The target is a gammaproteobacterial peptidyl-prolyl cis-trans isomerase: MIRFETSHGAFVVELFPKEAPITVENFQRYVDDGHFDGTIFHRIVPGFVIQGGGFTADFVNKRTRAPISNEAQNGLKNLRGTLSMARTSDINSATSQFFVNLADNAFLDHGPRDFGYAVFGRSPYGC

The starting nanobody, numbered sequentially along its chain: DVQLQASGGGSVQAGGSLRLSCVASQNISIYAPVGWYRQVPGSQRERVALIYGDRIKYAGSVEGRFTISRDNAKNSIYLQMNNLKPEDSAVYYCRAIVDHEYWGQGTQVTVSS

In silico complex, binder last:
């Protein structure tokens, strides 16, 4: 379990370092650097995802390290309550932004039409 | 991905007006922050105007002279610039934050005394 602060308060997650070692190491480094302090969930799509980890409340884009390789082929599914890395259309472009799945989003999983989005944790948020 | 196309820049005398337009390649949620920034050579981009939800913010140096608006039916963001001053000369960039931030290519505004 790991705790980090955002503008919306503390967020507690379980990480999956066995399945997503590159992604978890990257995320942990941003947490250790306090990168998520003052960040917001700048994109909220009810029934789909909430996305954050990149912008402050004043909409400043926080500086990031180099992007990481996409671990979406790790066998984890984008199920409700899981965390995955946000990225551009370049499959290897994830840096600090992540999203929380608000539903089972199977179309985000690794497959023949899309390389997918790397699940790296889950939120036991709420109960 | 969203593409933003900025236009409407040009040269005007001090006291004149210009209207900048920015057309998005797809619909952008009315709750996604959109804005205009400007940059003079050798300086960082500075925010000029922002819309997010029902809120509008302006830089102090342009308040009362510039008006930002959006027309969601046309996927467009506008900046009406009145009573232009030489210090308003810059390249103006539109910006939208959706999944990521997106920038227009810029449009030059030149105000001569």
């Amino acid at each position: 379990m790991i705790r980090f602060e955002t503008s919306h308060g503390a967020f507690v997650v379980e990480l999956f370092p066995k399945e997503a070692p590159i992604t978890v190491e990257n995320f942990q480094r941003y947490v250790d650097d306090g990168h998520f302090d003052g960040t917001i969930f700048h994109r909220i799509v009810p029934g789909f995802v909430i996305q954050g980890g990149g912008f402050t409340a004043d909409f400043v884009n926080k500086r990031t390290r180099a992007p990481i390789s996409n671990e979406a082929q790790n066998g984890l599914k984008n199920l409700r309550g899981t965390l995955s890395m946000a990225r551009t259309s370049d499959i290897n472009s994830a840096t600090s932004q992540f999203f929380v799945n608000l539903a089972d989003n199977a179309f985000l999983d690794h497959g023949p039409r899309d390389f997918g989005y790397a699940v790296f944790g889950r939120s036991p948020y709420g109960c | 991905d969203v593409q933003l196309q900025a236009s409407g820049g040009g040269s005007v005398q001090a006291g004149g007006s210009l209207r900048l337009s920015c057309v998005a390649s797809q619909n952008i949620s009315i709750y996604a922050p959109v804005g205009w920034y400007r940059q003079v050579p050798g300086s960082q981009r500075e925010r000029v105007a922002l819309i997010y939800g029902d809120r509008i913010k302006y830089a102090g140096s342009v308040e009362g002279r510039f008006t930002i608006s959006r027309d969601n039916a046309k996927n467009s963001i506008y900046l009406q610039m009145n009573n232009l001053k030489p210090e308003d000369s810059a390249v103006y960039y539109c910006r939208a934050i959706v999944d990521h931030e997106y920038w227009g290519q810029g449009t030059q505004v030149t105000v001569s005394s």

All structures and binding outcomes here are computed predictions, and none comes from an assay.

## Round 1

For the Pro33→Ile/Tyr52→Ile/Ile97→Leu variant, the predicted strength of binding shrinks sharply. In the starting template, Pro33 of CDR1, Tyr52 of CDR2 and Ile97 of CDR3 all pack against the target's Phe59, with Ile97 also reaching its His42 and Phe55. The variant has no reliable pose. All three replacements are hydrophobic, so I suspect shape matters here.

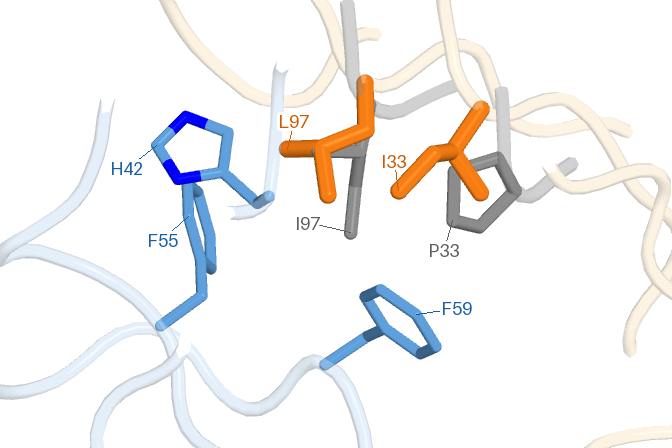
Ile97→Leu and Pro33→Ile beside target His42, Phe55 and Phe59, with old side chains gray, new ones orange and target residues blue. Only one of the repeated predictions is pictured each time, with dashes for its possible hydrogen bonds; the description keeps to bonds found in a majority of the models.

## Round 2

Introduced into this binder, Ala32→Val/Val98→Thr greatly impairs predicted binding. Ala32 has no stable contact in the template, and Val98 only grazes the target's His42 and Arg43. Such sparse contacts don't explain why the model can no longer place the binder.

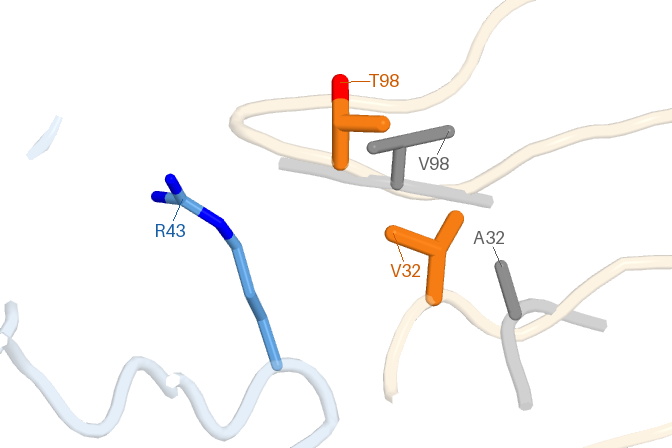
Val98→Thr and Ala32→Val, with target Arg43.

## Round 3

When Asp99→His/His100→Gln is applied, modelled contact with the target should weaken. His99 keeps Asp99's backbone hydrogen bond to the target's Gln51 but loses the one to His42, along with the packing on Arg43. Gln100 still lies against the target's Thr88 but gives up both packing and a hydrogen bond at Arg87. Framework Arg47 also loses its salt bridge to target Asp58.

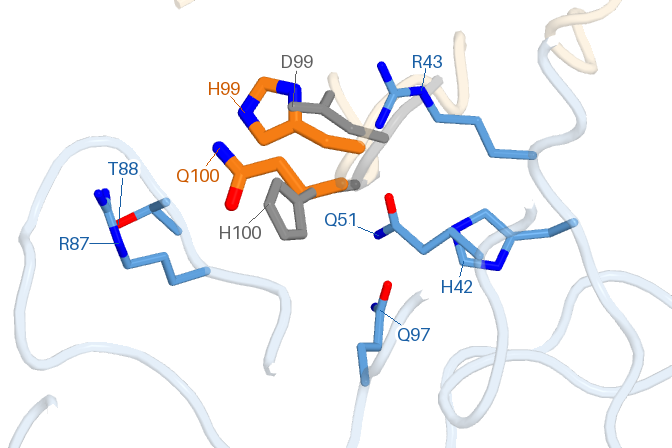
Asp99→His and His100→Gln among target His42, Arg43, Gln51, Arg87 and Thr88.

## Round 4

I'd call Pro33→Val/Val98→Ala neutral for predicted binding. Val33 takes over the packing on target Phe59, and Ala98 stays marginal. The binder's Tyr31 gains the target's Val45 and Pro46, while Asp99 lets go of target His42 and Arg43, and Glu101 stops packing on target Asn61. The trade appears even, and the template stays.

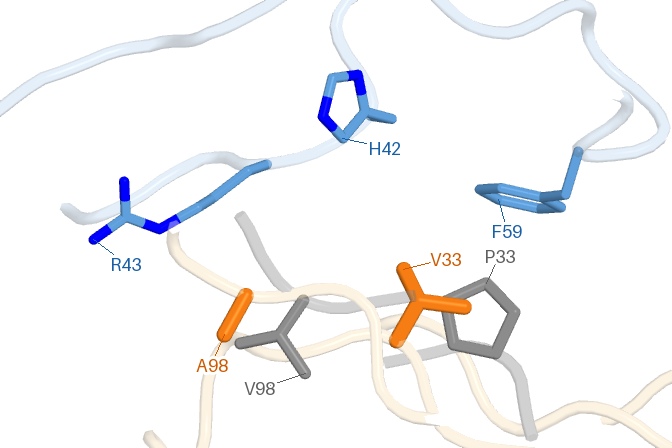
Pro33→Val and Val98→Ala with target His42, Arg43 and Phe59.

## Round 5

With Arg95→Gly/Val98→Thr/Asp99→Leu, computed binding strength drops steeply, and no convincing complex emerges. Glycine cannot supply Arg95's hydrogen bond to the backbone of target Phe59, and leucine puts a greasy side chain where Asp99 met the target's polar Arg43. Either could be costly.

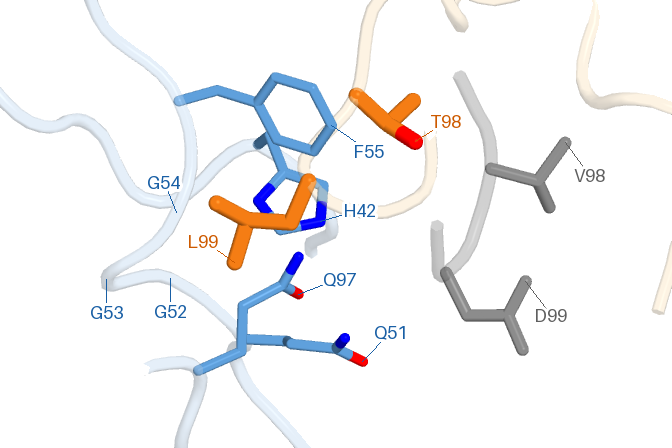
Asp99→Leu and Val98→Thr overlaid on the template's pose, near target His42, Gln51 and Phe55.

## Round 6

In this binder, Arg95→Pro/Ile97→Asp/His100→Lys is predicted to impair binding severely. The pose becomes uncertain, so I can only reason from the template. Proline removes Arg95's hydrogen bond and constrains the backbone, aspartate brings charge to the target's Phe55 and Phe59, and lysine replaces a ring that packed on its Arg87 and Thr88.

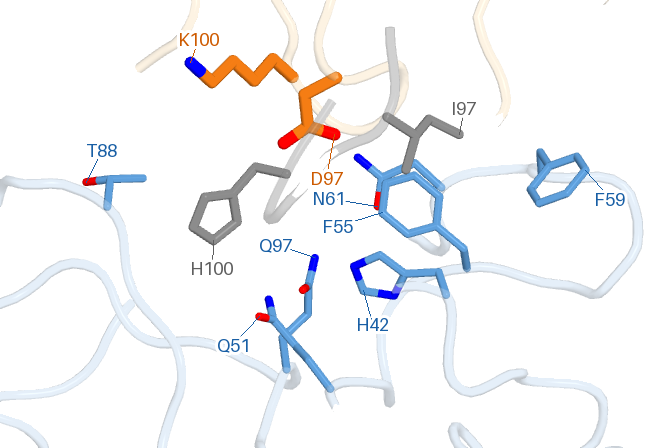
His100→Lys and Ile97→Asp overlaid on the template's pose, with target Phe55, Phe59, Thr88 and Gln97.

## Round 7

Once Val98→Ala/Asp99→His is applied, predicted binding should weaken greatly. No dependable pose remains. Ala98 was tolerated in round 4, whereas His99 has now appeared in two poorer variants, so my suspicion falls on disturbing Asp99, whose backbone bonds to the target's His42 and Gln51.

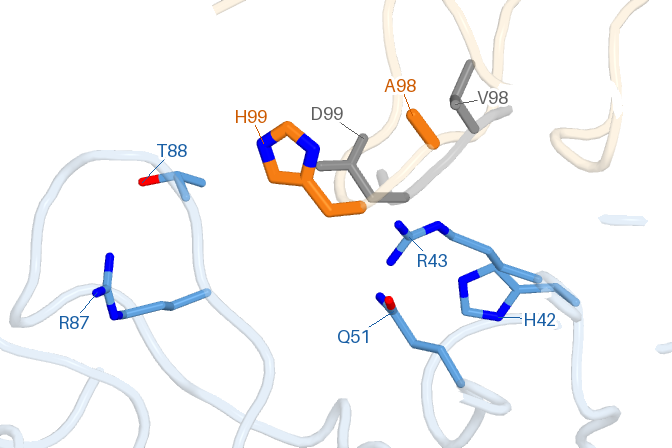
Asp99→His and Val98→Ala near target His42, Arg43 and Gln51.

## Round 8

I'd call Pro33→Ser/Asp99→Gln a heavy loser for predicted binding. The model cannot settle on a docking. Serine offers a hydroxyl where proline packed on the target's Phe59, and glutamine removes a negative charge beside its Arg43. I can't separate the two effects.

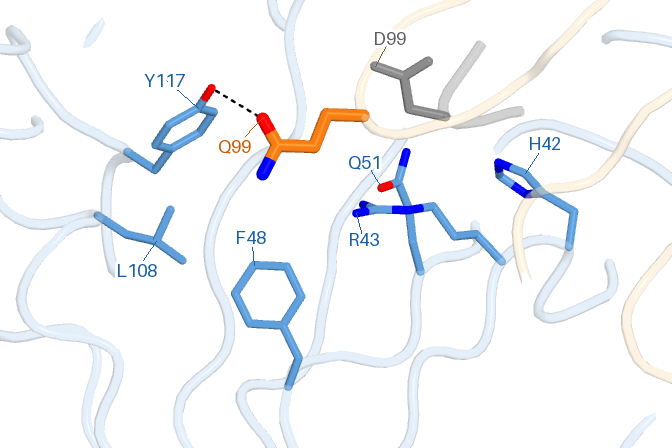
Asp99→Gln, with target His42, Arg43 and Gln51 among the surrounding residues.

## Round 9

For the Pro33→Ala/Val34→Phe variant, predicted binding holds about level. Ala33 still packs on target Phe59, suggesting that a methyl group is enough, and position 34 has no lasting contact either way. The binder's Arg95 gains a hydrogen bond to target Asn61, while Glu101's packing there and Arg47's salt bridge disappear. Neither mutation is kept.

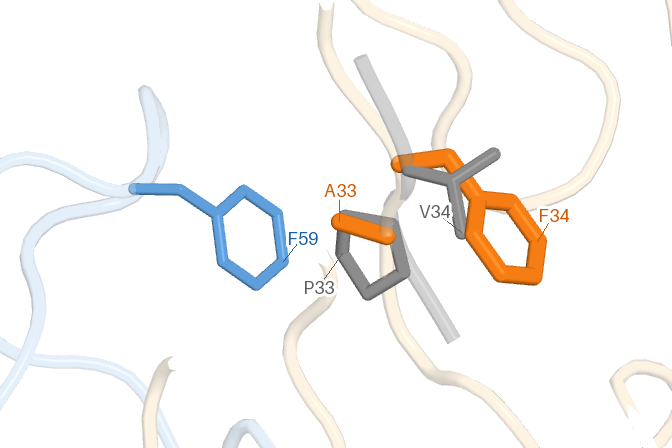
Pro33→Ala and Val34→Phe, with target Phe59.

## Round 10

Introducing Arg95→Glu/Asp99→His badly impairs computed binding and leaves no trustworthy pose. Glutamate reverses the charge at 95 and cannot donate a hydrogen bond to the target's Phe59 backbone. His99 again replaces the acid next to target Arg43, so the blame may be shared.

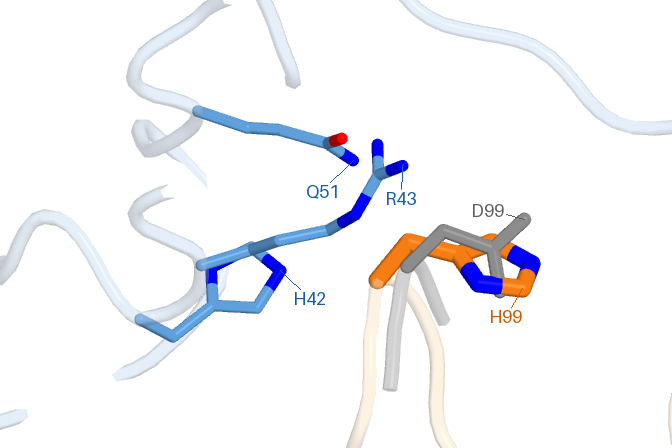
Asp99→His overlaid on the template's pose, beside target His42, Arg43 and Gln51.

## Round 11

With Leu50→Met/Arg95→Asn applied, the predicted hold on the target should weaken. Met50 in CDR2 packs on target Phe59 as leucine did, but Asn95 loses steady contact, presumably because it is too short. The binder's Arg47 picks up a bond to the Phe59 backbone while losing its salt bridge to target Asp58, which apparently does not compensate.

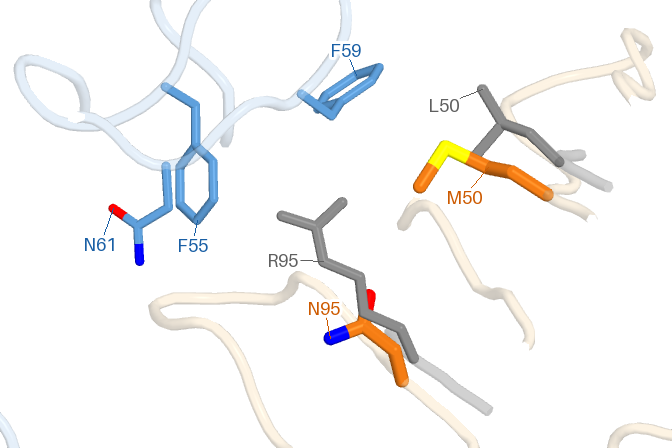
Leu50→Met and Arg95→Asn facing target Phe55, Phe59 and Asn61.

## Round 12

I'd call Ala32→Val/His100→Phe a big winner for predicted binding. Phe100 gives up histidine's hydrogen bond to the backbone of target Arg87, but keeps the packing on Arg87 and Thr88 and extends it to Ala86 and Gln97. Val32 makes no stable contact. The larger, nonpolar ring is the likelier cause, though it is never tested alone. Both mutations enter the template.

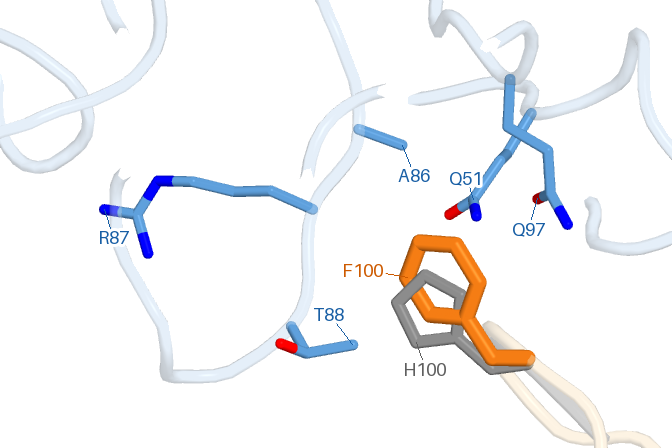
His100→Phe among target Ala86, Arg87, Thr88 and Gln97.

## Round 13

For Val98→Asp/Phe100→Leu, the expected strength of binding falls a long way, and the binder has no well-defined placement. Leucine may not reproduce the flat ring's fit against the target's Ala86, Arg87, Thr88 and Gln97. Aspartate, replacing a valine that only skimmed target His42 and Arg43, also puts a second acid beside the binder's Asp99.

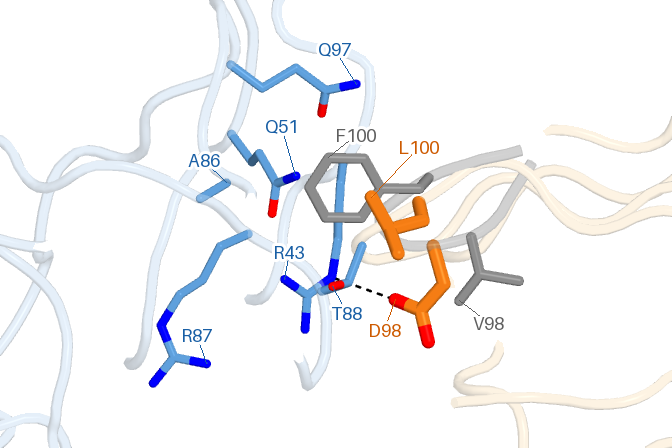
Phe100→Leu and Val98→Asp with target Arg43, Ala86, Arg87, Thr88 and Gln97.

## Round 14

Placed in this template, Tyr52→Ala/Glu101→Pro greatly impairs modelled binding. No credible pose is found. Alanine strips an aromatic partner from the target's Phe59, while proline replaces a glutamate that packed on its Phe55 and Asn61 and hydrogen-bonded to the latter. Proline may also distort CDR3.

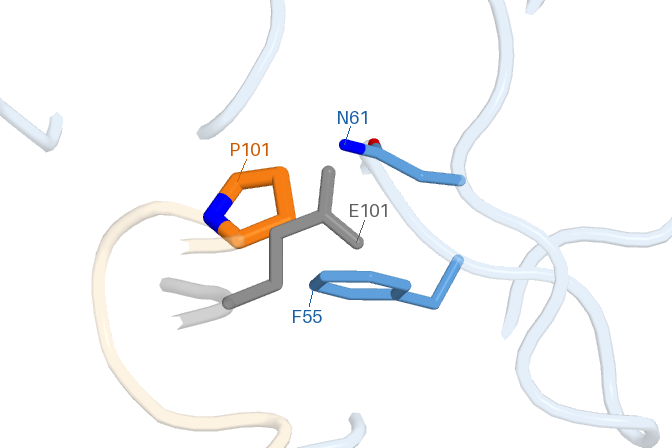
Glu101→Pro overlaid on the template's pose, beside target Phe55 and Asn61.

## Round 15

When Tyr31→Met/Val98→Thr is applied, predicted binding should strengthen. Position 31 has no steady contact before or after, and Thr98 brushes the target's His42 and Arg43 just as valine did, so the contacts don't account for the gain. Both mutations are carried forward. Val32 and Thr98, so poor together in round 2, now share the template, so their effect evidently depends on context.

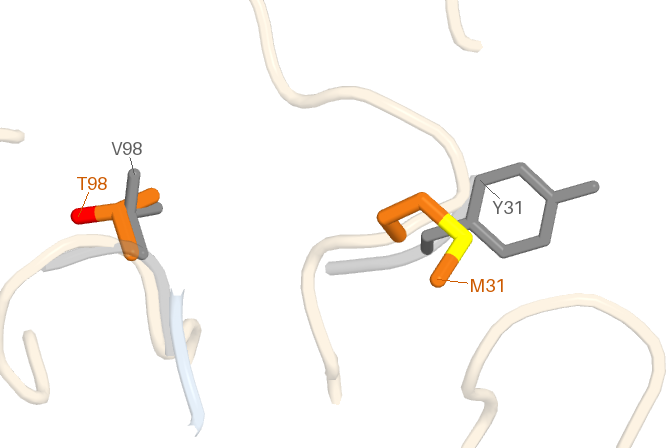
Val98→Thr and Tyr31→Met, with no target residue near enough to be drawn.

## Round 16

I'd call Pro33→Ile/Arg95→Tyr a major loser for computed binding. Both original residues touch the target's Phe59, one by packing and one through a hydrogen bond, and the variant cannot be docked with confidence. Isoleucine may crowd that ring, and tyrosine may be too rigid to stand in for arginine.

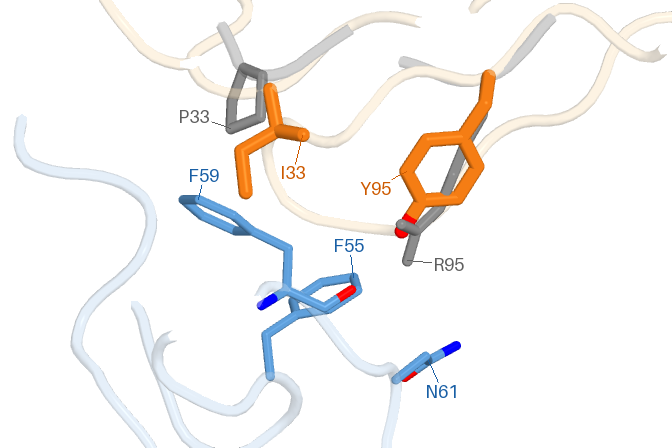
Arg95→Tyr and Pro33→Ile overlaid on the template's pose, with target Phe55, Phe59 and Asn61.

## Round 17

For the Ile28→Leu/Pro33→Ala/Thr98→Ser variant, the predicted strength of binding grows. Leu28 stays out of steady contact, Ala33 preserves the packing on target Phe59, and Ser98 gains a backbone hydrogen bond to target His42. The binder's Val32 now packs on His42, Arg43 and Phe59, perhaps because smaller neighbours let it settle closer. The gain comes even though binder Arg47 and Lys57 lose their salt bridges to target Asp58. All three mutations join the template.

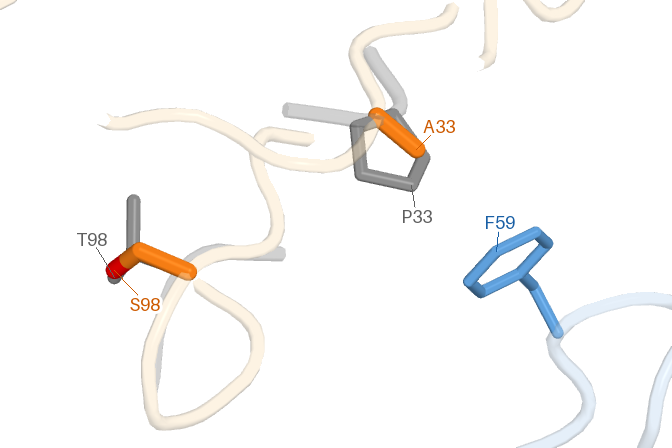
Thr98→Ser and Pro33→Ala, with target Phe59.

## Round 18

Introduced here, Ala33→Asn/Asp99→Ser strongly impairs predicted binding. Yet Asn33 still packs on target Phe59, and Ser99 keeps the backbone bonds to the target's His42 and Gln51, adding another to Gln97 and further hydrogen bonds to Arg43 and Gln51. The contacts don't explain the loss. Burying an amide against Phe59, or removing the charge near Arg43, might.

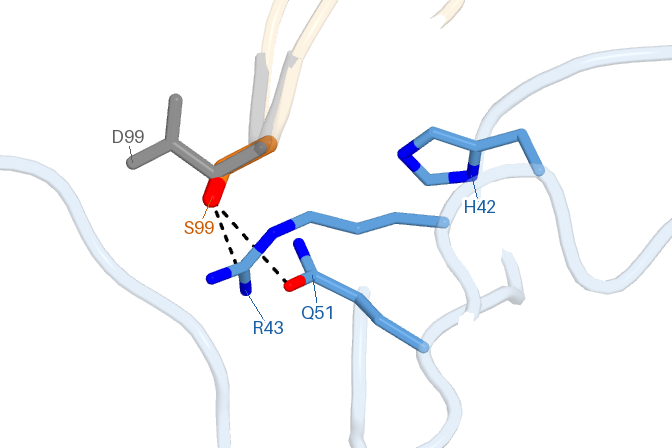
Asp99→Ser beside target His42, Arg43 and Gln51.

## Round 19

With Ile97→Ser/Glu101→Asn applied, modelled binding should weaken drastically. No secure pose survives. Serine takes away most of the hydrophobic surface that met the target's Phe55 and Phe59, and asparagine may be too short to maintain glutamate's contacts with its Phe55 and Asn61.

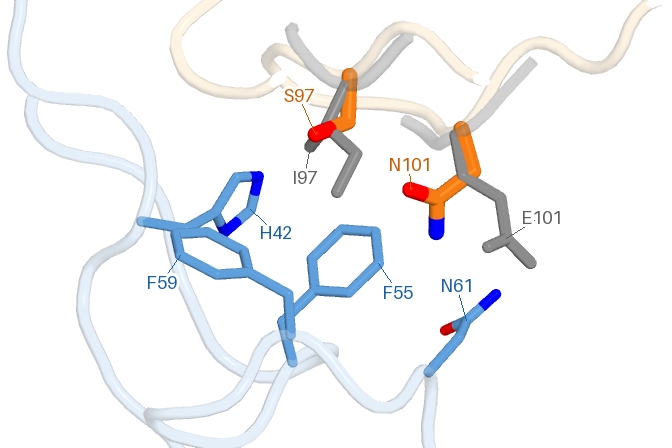
Glu101→Asn and Ile97→Ser overlaid on the template's pose, with target His42, Phe55, Phe59 and Asn61.

## The resulting design

The best design is the round 17 template: DVQLQASGGGSVQAGGSLRLSCVASQNLSIMVAVGWYRQVPGSQRERVALIYGDRIKYAGSVEGRFTISRDNAKNSIYLQMNNLKPEDSAVYYCRAISDFEYWGQGTQVTVSS

It carries Ile28→Leu/Tyr31→Met/Ala32→Val/Pro33→Ala/Val98→Ser/His100→Phe. It is predicted to bind far better than the start, with a confidently modelled interface.

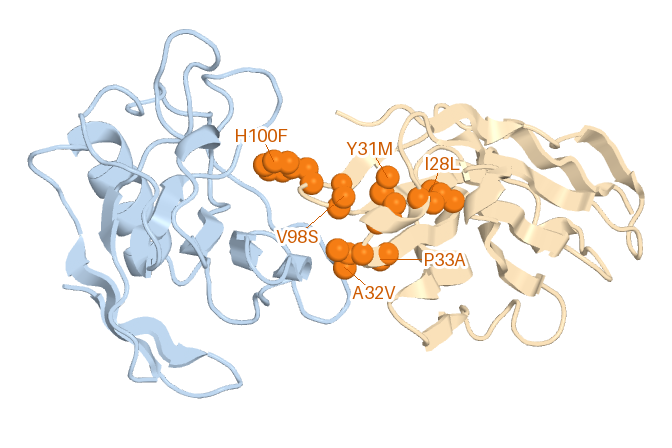
The whole complex, with the target pale blue, the binder pale orange and side chains that differ from the start as orange spheres.

## What this target wants

The predictions favor a close hydrophobic fit around the target's Phe59, supplied by the binder's Val32, Ala33, Tyr52 and Ile97, with Ile97 also covering Phe55. Binder position 33 seems to need something small and nonpolar: proline, alanine and valine are accommodated, while isoleucine, serine and asparagine appear only in much poorer variants. At 100 the preference seems to be an aromatic ring, with phenylalanine spanning the target's Ala86, Arg87, Thr88 and Gln97.

On the polar side, the predictions favor the binder's long Arg95 reaching the target's Phe59 backbone, and Glu101 against its Phe55 and Asn61. The backbones of binder Ser98 and Asp99 engage the target's strand residues, both bonding to His42 and Asp99 also to Gln51. From the framework, Arg47 bonds to the backbone of target Asp58 and Asp1 to target Ser89, while salt bridges to Asp58 look dispensable.

Avoid replacing the binder's Tyr52, Arg95, Ile97, Asp99 or Glu101, since every variant that does so is predicted to bind less well, and don't assume that extra hydrogen bonds will compensate. Because the mutations always come in groups, each of these preferences remains an inference.